Q: The target is a T9SS type A sorting domain-containing protein from Flavobacterium, possibly just one domain of it: MNRTQVNTNFYTIYPNPSNNIVNIDLKDQENQPEKRATITGELFDMMGQSKSKVEISNNKATFSVRGLNKGIYVLKIHINDKVESHQIAVE
The starting binder is a nanobody: QVQLQESGGGLVQPGGSLRLSCAASGRTSGIVTTSWFRQAPGKEREFVAVAGPRIDNTFYADSVQGRFTVSRDDAKNTVYLQMNSLKPEDTAVYYCAIIRRGSDGDLEYYWGQGTQVTVSS

Structure prediction before any mutation:
Amino acid sequence: MNRTQVNTNFYTIYPNPSNNIVNIDLKDQENQPEKRATITGELFDMMGQSKSKVEISNNKATFSVRGLNKGIYVLKIHINDKVESHQIAVE
Amino acid sequence: QVQLQESGGGLVQPGGSLRLSCAASGRTSGIVTTSWFRQAPGKEREFVAVAGPRIDNTFYADSVQGRFTVSRDDAKNTVYLQMNSLKPEDTAVYYCAIIRRGSDGDLEYYWGQGTQVTVSS
């Protein structure tokens, strides 16, 4: 069993910071999640409140941060039972 | 587990200055960012400033831009908020918060207890 946490993030998130649209894209074509996986993203503020949800299809998604308060958020991407987390700055 | 302790709050006249400190202890490896928030009576907690592990990740709320400055002392696991040209509307409880990456790669939030800043003439 591998005990060292290796970077297992599948997605890159941009732009970061953002004041409008955030893109979720596959980071590395050679490192993809299982094709049949249900993949969803959810954006949380620092108080833990859910602000946005998005379904990730074909390893791509977009969502809007327009109207969100300026600050720091966490995007959690669920890939079946795995969770991939990203810090998002909203300006 | 990470513990955060804010200090440096107090009463100051308009135009004055204060420096807040956020000292982190415990499992401090994996801290990704340290942020400052504030909450005035009857209002929601609002973002003030953020410092990442690098200087180019620092940015500020519009209401404090040019007056507040974030700095770090990595040897002490401490982040500072220098507040200059204080105004009555800066009166609030100031909180530091961190995002920490755990061993499973997930990001977790931790909050301090807050320190009161009061600006009154």
């Amino acid at each position: 069993m591998n005990r060292t946490q290796v970077n297992t993030n599948f997605y890159t998130i941009y732009p970061n910071p953002s004041n409008n649209i955030v893109n979720i894209d596959l980071k590395d074509q050679e490192n993809q999640p299982e094709k049949r996986a249900t993949i969803t993203g959810e954006l949380f503020d620092m108080m833990g409140q859910s602000k946005s949800k998005v379904e990730i299809s074909n390893n791509k998604a977009t969502f809007s941060v327009r109207g969100l308060n300026k600050g720091i958020y966490v995007l959690k991407i669920h890939i079946n039972d795995k969770v991939e987390s990203h810090q998002i700055a909203v300006e | 587990q990470v513990q955060l302790q804010e200090s440096g709050g107090g009463l100051v006249q308009p135009g004055g200055s204060l420096r807040l400190s956020c000292a982190a202890s415990g499992r401090t490896s994996g801290i990704v960012t340290t942020s400052w928030f504030r909450q005035a009576p009857g209002k929601e907690r609002e973002f003030v400033a953020v410092a990442g592990p690098r200087i180019d990740n620092t940015f500020y709320a519009d209401s404090v831009q040019g007056r507040f400055t974030v700095s770090r002392d990595d040897a002490k696991n401490t982040v500072y908020l220098q507040m200059n040209s204080l105004k009555p509307e800066d009166t609030a409880v100031y909180y530091c918060a961190i995002i920490r990456r755990g061993s499973d790669g997930d990001l977790e939030y931790y909050w301090g207890q807050g320190t009161q800043v009061t600006v009154s003439s």
Where do they meet?

A: The site is a set of target strands carrying Ile72, Val74, Lys76, Ser85, Gln87 and Ala89, flanked by loops bearing Met46, Met47 and Lys70. The nanobody covers it with both CDR and framework residues, numbered here sequentially along the chain. None of these binders has been made or assayed; all structures and binding effects are predictions.

Q: Would you expect Leu107Phe to help this binder engage the target?

A: No, predicted engagement seems unaffected. Leu107, in CDR3, lies against the target's Val74, Ser85, His86 and Gln87, and phenylalanine covers the same residues. The patch apparently accepts either hydrophobic side chain. The starting design remains the parent sequence.

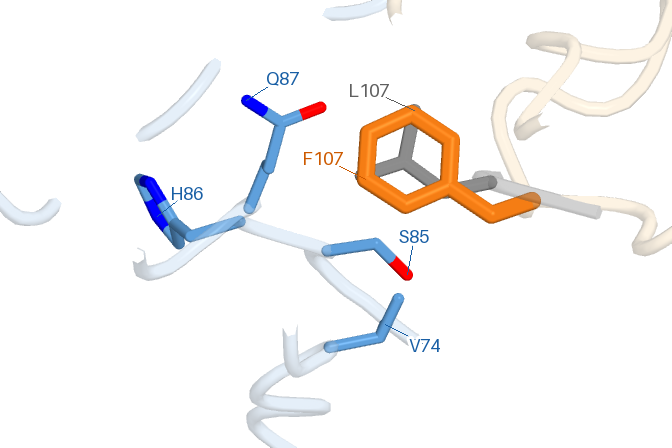
Leu107Phe, with the old side chain in gray, the new one in orange, and target residues Val74, Ser85, His86 and Gln87 in blue. Each close-up shows one of several predicted models, with close polar atoms joined by dashes; the text goes by what most predictions agree on, which may be fewer bonds.

Q: If the Ser35Thr/Asp104Asn variant were made, would it lose grip on the target?

A: No, its predicted grip stays about the same. Position 35, in CDR1, only grazes the target's Ile72 as serine or threonine, and position 104, in CDR3, makes no lasting contact with or without its charge. Neither substitution is kept.

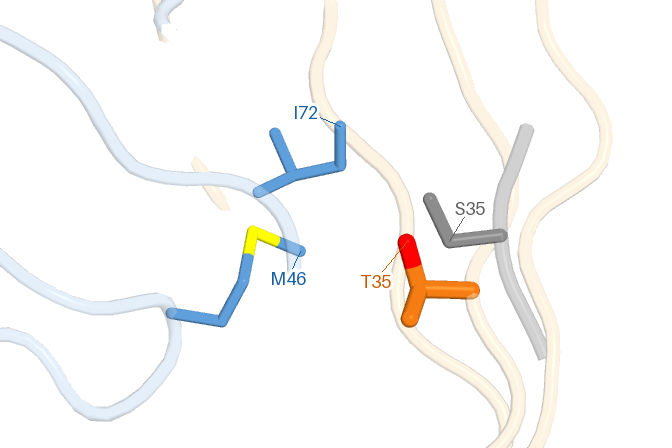
Ser35Thr beside the target's Met46 and Ile72.

Q: Assuming Ser35Arg/Tyr109Gly were built, would it beat the parent sequence at binding?

A: Probably not; it is predicted to fall far short, with no reliable pose. Tyr109, in CDR3, hydrogen-bonds to the backbone of the target's Asp45 and rests on Met46 and Val74. Glycine removes that side chain, while arginine brings bulk and charge near the nonpolar Ile72. Either could be responsible.

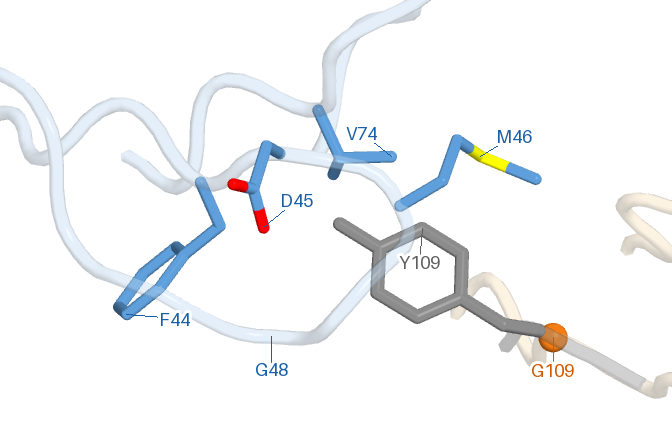
Tyr109Gly, laid onto the parent's pose, near the target's Asp45, Met46 and Val74.

Q: Does Thr33Asn/Ile99Tyr/Asp106Tyr hold on more tightly?

A: Seemingly not; its modelled grip loosens greatly, and its placement is uncertain. In the parent sequence, Thr33 in CDR1 hydrogen-bonds to the target's Gln87, and Ile99 in CDR3 sits against Met46 and Gln87. Asp106, also in CDR3, forms a salt bridge with Lys76 and a hydrogen bond to Ser85. Tyrosine cannot replace that charge and may be too large at 99, but the effects cannot be separated.

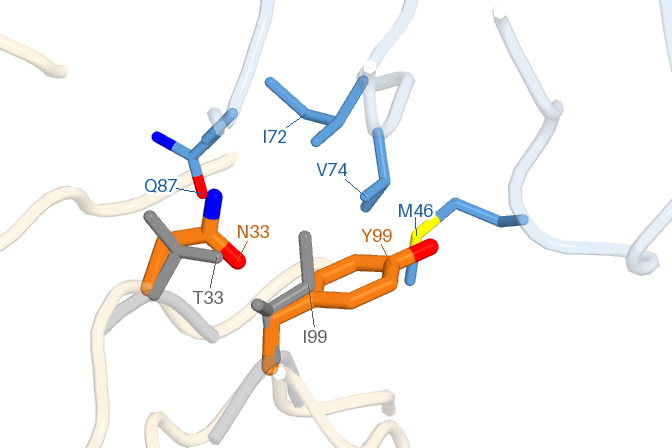
Ile99Tyr and Thr33Asn, laid onto the parent's pose, with the target's Met46, Ile72, Val74 and Gln87.

Q: Should I expect Val32Ser/Phe59Tyr/Ile99Arg to boost binding?

A: No, expect a steep decline in predicted binding, with no dependable pose. Val32 in CDR1 only brushes the target's Gln87, and Phe59 in CDR2 leans on Ala89. Both become more polar, but the likeliest trouble is arginine at 99, placing a long, charged side chain where isoleucine meets the target's Met46. That is an inference, since the substitutions come together.

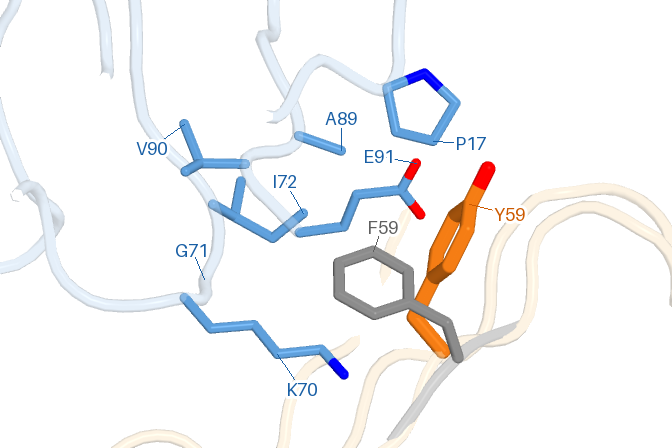
Phe59Tyr, laid onto the parent's pose, near the target's Lys70, Gly71, Ala89 and Glu91.

Q: If we introduced Arg101Ala/Asp106Ser/Leu107Ala, should we expect the binder to improve?

A: No, a large decline is predicted, and the complex cannot be modelled with confidence. Arg101 in CDR3 has only glancing contact with the target's Asn9 and Ser85. Serine at 106, however, gives up the charge that pairs with Lys76, and alanine at 107 offers little to cover Val74 and its neighbors. Together they plausibly strip away much of CDR3's hold.

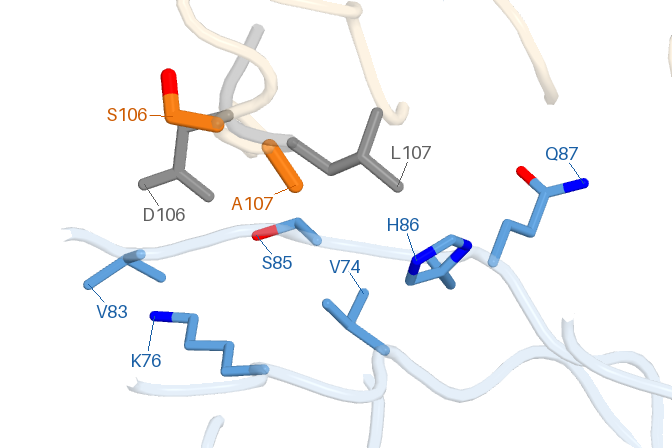
Leu107Ala and Asp106Ser beside the target's Val74, Lys76, Ser85 and Gln87.

Q: Would you expect Gly52Phe to help engagement?

A: No, it should hinder engagement, by the prediction. Gly52 in CDR2 makes no steady contact, and with phenylalanine there the pose becomes uncertain. The ring may not fit, or the loop may need glycine's backbone freedom.

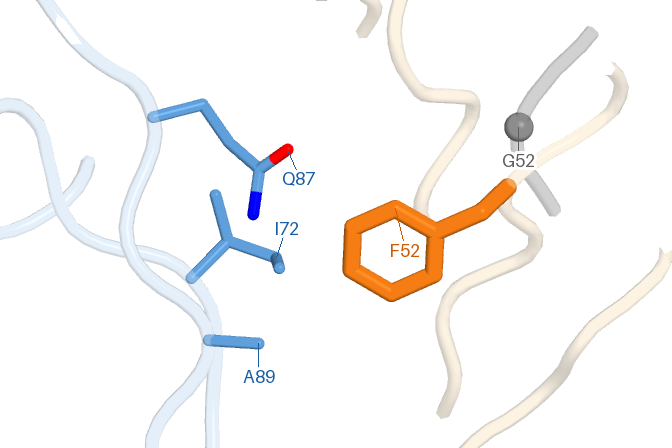
Gly52Phe near the target's Ile72, Gln87 and Ala89.

Q: If Thr33His/Arg101Asn were made, would it lose grip?

A: Yes, its predicted grip loosens, and no clear pose emerges. Since Arg101 is peripheral, suspicion falls on position 33, where the larger histidine may fail to reproduce threonine's hydrogen bond to the target's Gln87. Neither substitution is seen alone.

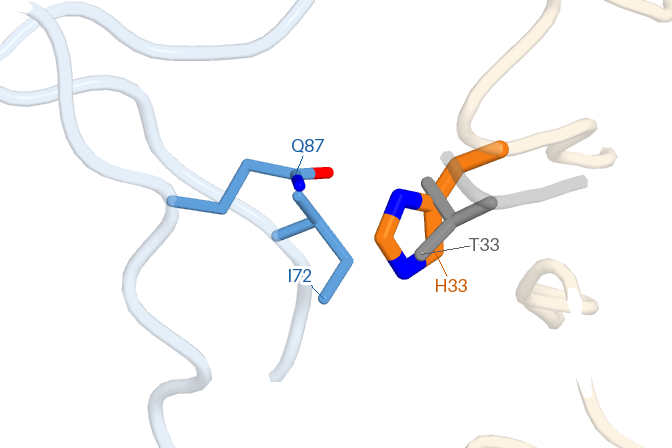
Thr33His beside the target's Ile72 and Gln87.

Q: Would Asn57Phe/Phe59Met beat the parent sequence at binding?

A: Most likely, yes; predicted binding improves. Asn57 in CDR2 has no stable contact, whereas phenylalanine there settles against the target's Pro17 and Ala89, nonpolar partners that suit a ring. At 59, the flexible methionine trades phenylalanine's contact with Ala89 for a stretch along Lys70, Gly71, Val90 and Glu91. The wider coverage probably explains the gain, and the pair enters the parent sequence.

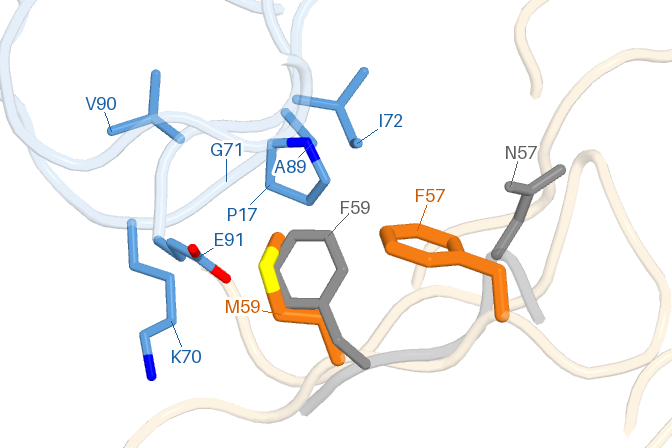
Phe59Met and Asn57Phe with the target's Pro17, Lys70, Gly71, Ala89, Val90 and Glu91.

Q: Does Thr33Leu/Phe57Ala/Leu107Ile hold on more tightly?

A: Seemingly not; its computed grip loosens. Leucine at 33 still touches the target's Gln87, but its side chain cannot hydrogen-bond. Alanine at 57 no longer reaches Pro17 or Ala89. Isoleucine at 107, branching closer to the backbone, keeps Val74 and Ser85 but loses His86 and Gln87. Each substitution gives something up, so all may contribute.

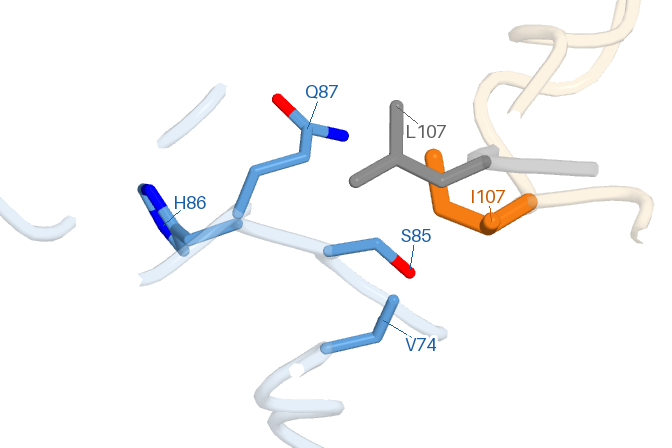
Leu107Ile against the target's Val74, Ser85, His86 and Gln87.

Q: Should I expect Ser35Val/Pro53Ser/Gly105Asp to boost binding?

A: No, expect a decline in predicted binding. The binder adopts a different pose, in which Asp105 of CDR3 forms a salt bridge with the target's Lys51; the glycine there only skims Val6 and Ser85. Position 35 loses its light touch on Ile72, and position 53, in CDR2, loses its own on Gln87. The new salt bridge apparently does not make up for the rearrangement.

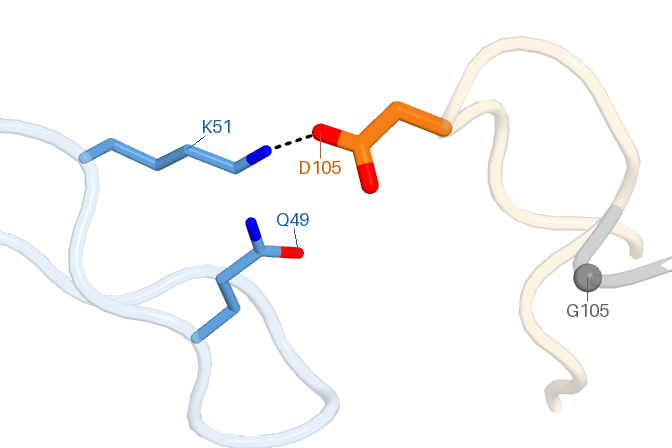
Gly105Asp near the target's Gln49 and Lys51, with the old binder laid onto the new pose.

Q: If we introduced Pro53Trp/Phe57Arg/Met59Phe, should we expect improvement?

A: No, the prediction is a decline. Tryptophan at 53, despite its size, just grazes the target's Gln87, as proline does. Arginine at 57 abandons Pro17 and Ala89, and phenylalanine at 59 meets Ala89 and Glu91 but lets go of Lys70, Gly71 and Val90. Reduced CDR2 coverage is the likely cost.

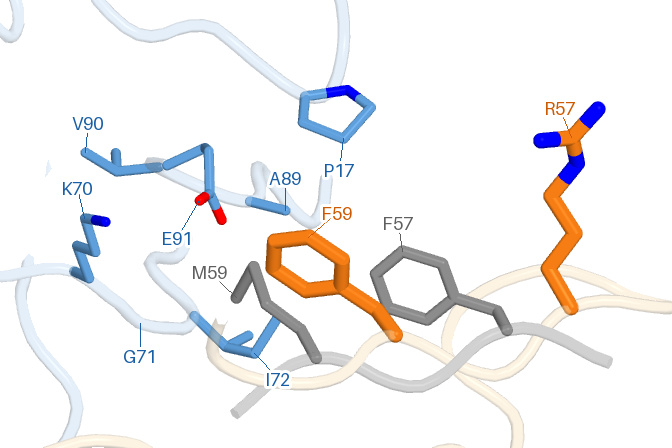
Met59Phe and Phe57Arg with the target's Pro17, Lys70, Gly71, Ala89, Val90 and Glu91.

Q: Would you expect Ser35Phe/Tyr109Trp to help engagement?

A: No, it is predicted to hinder engagement severely, leaving no trustworthy pose. Both side chains grow, one beside the target's Ile72 and the other where tyrosine already meets Met46 and Val74. Crowding is a reasonable guess, though it could arise at either position.

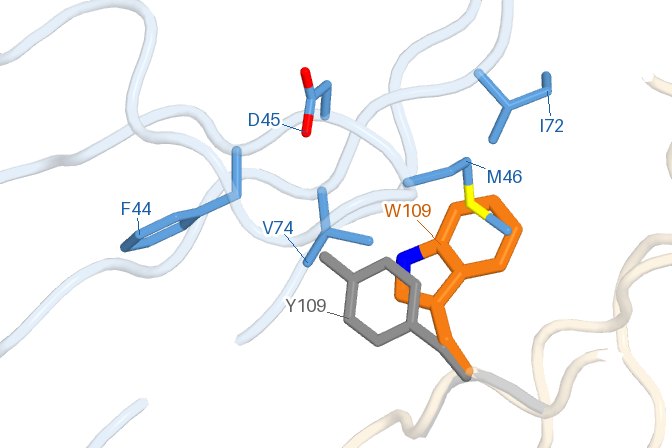
Tyr109Trp, laid onto the parent's pose, near the target's Asp45, Met46 and Val74.

Q: If Val50Thr/Arg54Gly/Leu107Phe were made, would it lose grip?

A: No, its predicted grip tightens. In CDR2, threonine at 50 rests on the target's Ile72 as valine does, and position 54 has no lasting contact before or after. Phe107 covers the same patch as leucine. Nearby, the binder's Pro53 now presses against Gln87, while Thr33 loses its packing there but keeps its hydrogen bond.

These contacts do not clearly explain the gain. Leu107Phe alone is neutral in the starting design, so a small adjustment of CDR2 is one possibility. All three substitutions join the parent sequence.

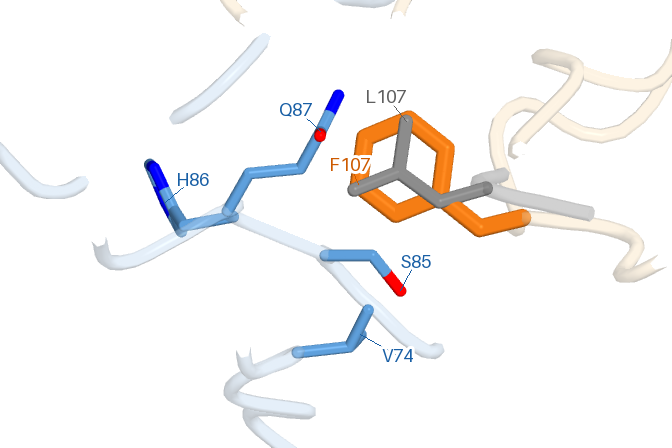
Leu107Phe with the target's Val74, Ser85, His86 and Gln87.

Q: Would Gly52Phe, built on this parent sequence, beat it at binding?

A: Probably not; it is predicted to fall short. Glycine here lightly touches the target's Ile72, and the ring lies against both Ile72 and Gln87. But the binder's Thr33 loses its hydrogen bond to Gln87, Pro53 comes off that residue, and Phe57 leaves Ala89. The ring seems to displace its neighbors, which could also explain its earlier result.

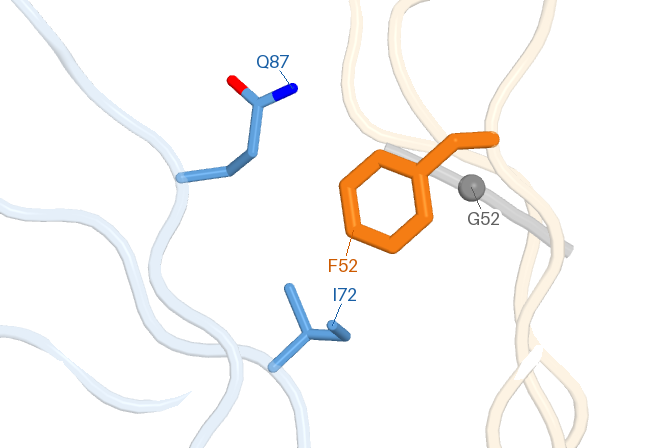
Gly52Phe against the target's Ile72 and Gln87.

Q: Does the Tyr109Leu variant hold on more tightly?

A: Seemingly yes; its modelled grip tightens. In this parent sequence, Tyr109 touches the target's Met46 and Val74 but no longer hydrogen-bonds to Asp45. Leucine keeps only Met46, so added contact is not the explanation. A smaller hydrophobic side chain may simply fit better, with no unpaired hydroxyl to accommodate. The substitution is kept.

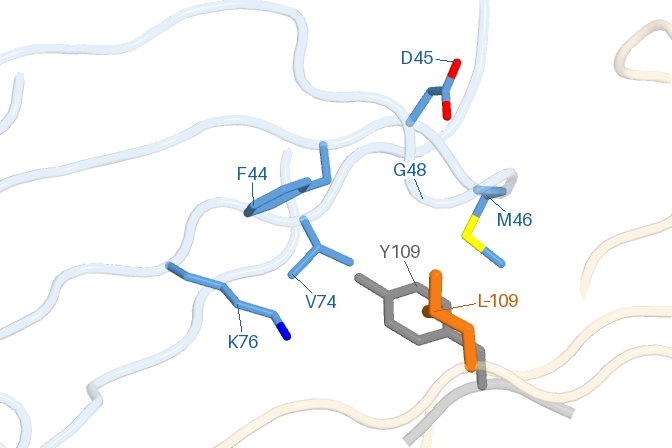
Tyr109Leu near the target's Asp45, Met46, Val74 and Lys76.

Q: Which design comes out best overall?

A: That last variant, which carries Val50Thr/Arg54Gly/Asn57Phe/Phe59Met/Leu107Phe/Tyr109Leu. It is predicted to bind far better than the starting design, with a confidently modelled interface.

Its sequence is: QVQLQESGGGLVQPGGSLRLSCAASGRTSGIVTTSWFRQAPGKEREFVATAGPGIDFTMYADSVQGRFTVSRDDAKNTVYLQMNSLKPEDTAVYYCAIIRRGSDGDFELYWGQGTQVTVSS

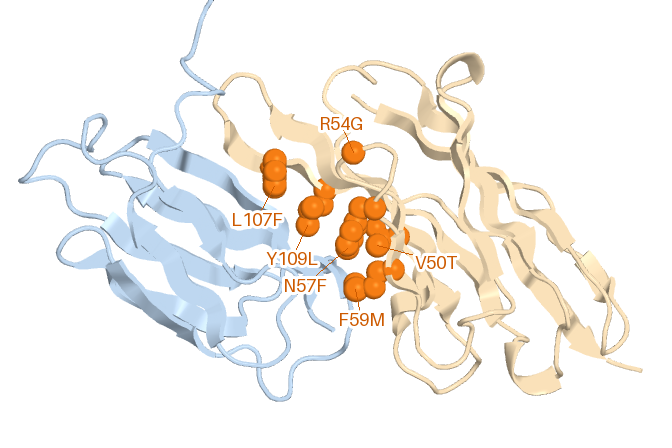
The whole final complex, with the target in pale blue, the binder in pale orange, and side chains that differ from the start as orange spheres.

Q: What does this target want from a binder?

A: The predictions favor well-fitted hydrophobic cover with a few polar anchors. The target's Met46 is surrounded by the binder's Ile99 and Leu109 and by framework residues Phe37 and Trp111, with leucine preferred to tyrosine at 109. The patch around the target's Val74 and His86 takes leucine or phenylalanine at 107. In CDR2, the favored pairing is phenylalanine at 57, against Pro17 and Ala89, with methionine at 59, reaching from Lys70 to Glu91.

The polar anchors persist from start to finish, though none is varied alone. The binder's Thr33 hydrogen-bonds to the target's Gln87, and Asp106 pairs with Lys76. Framework residues Asp62 and Tyr60 hold the target's Lys70 through a salt bridge and a backbone hydrogen bond.

The clearest thing to avoid is phenylalanine in place of Gly52. On the weaker evidence of combined substitutions, the predictions also disfavor bulk at 35, tyrosine or arginine at 99, glycine or tryptophan at 109, alanine or isoleucine at 107, and replacing Thr33, Phe57 or Asp106.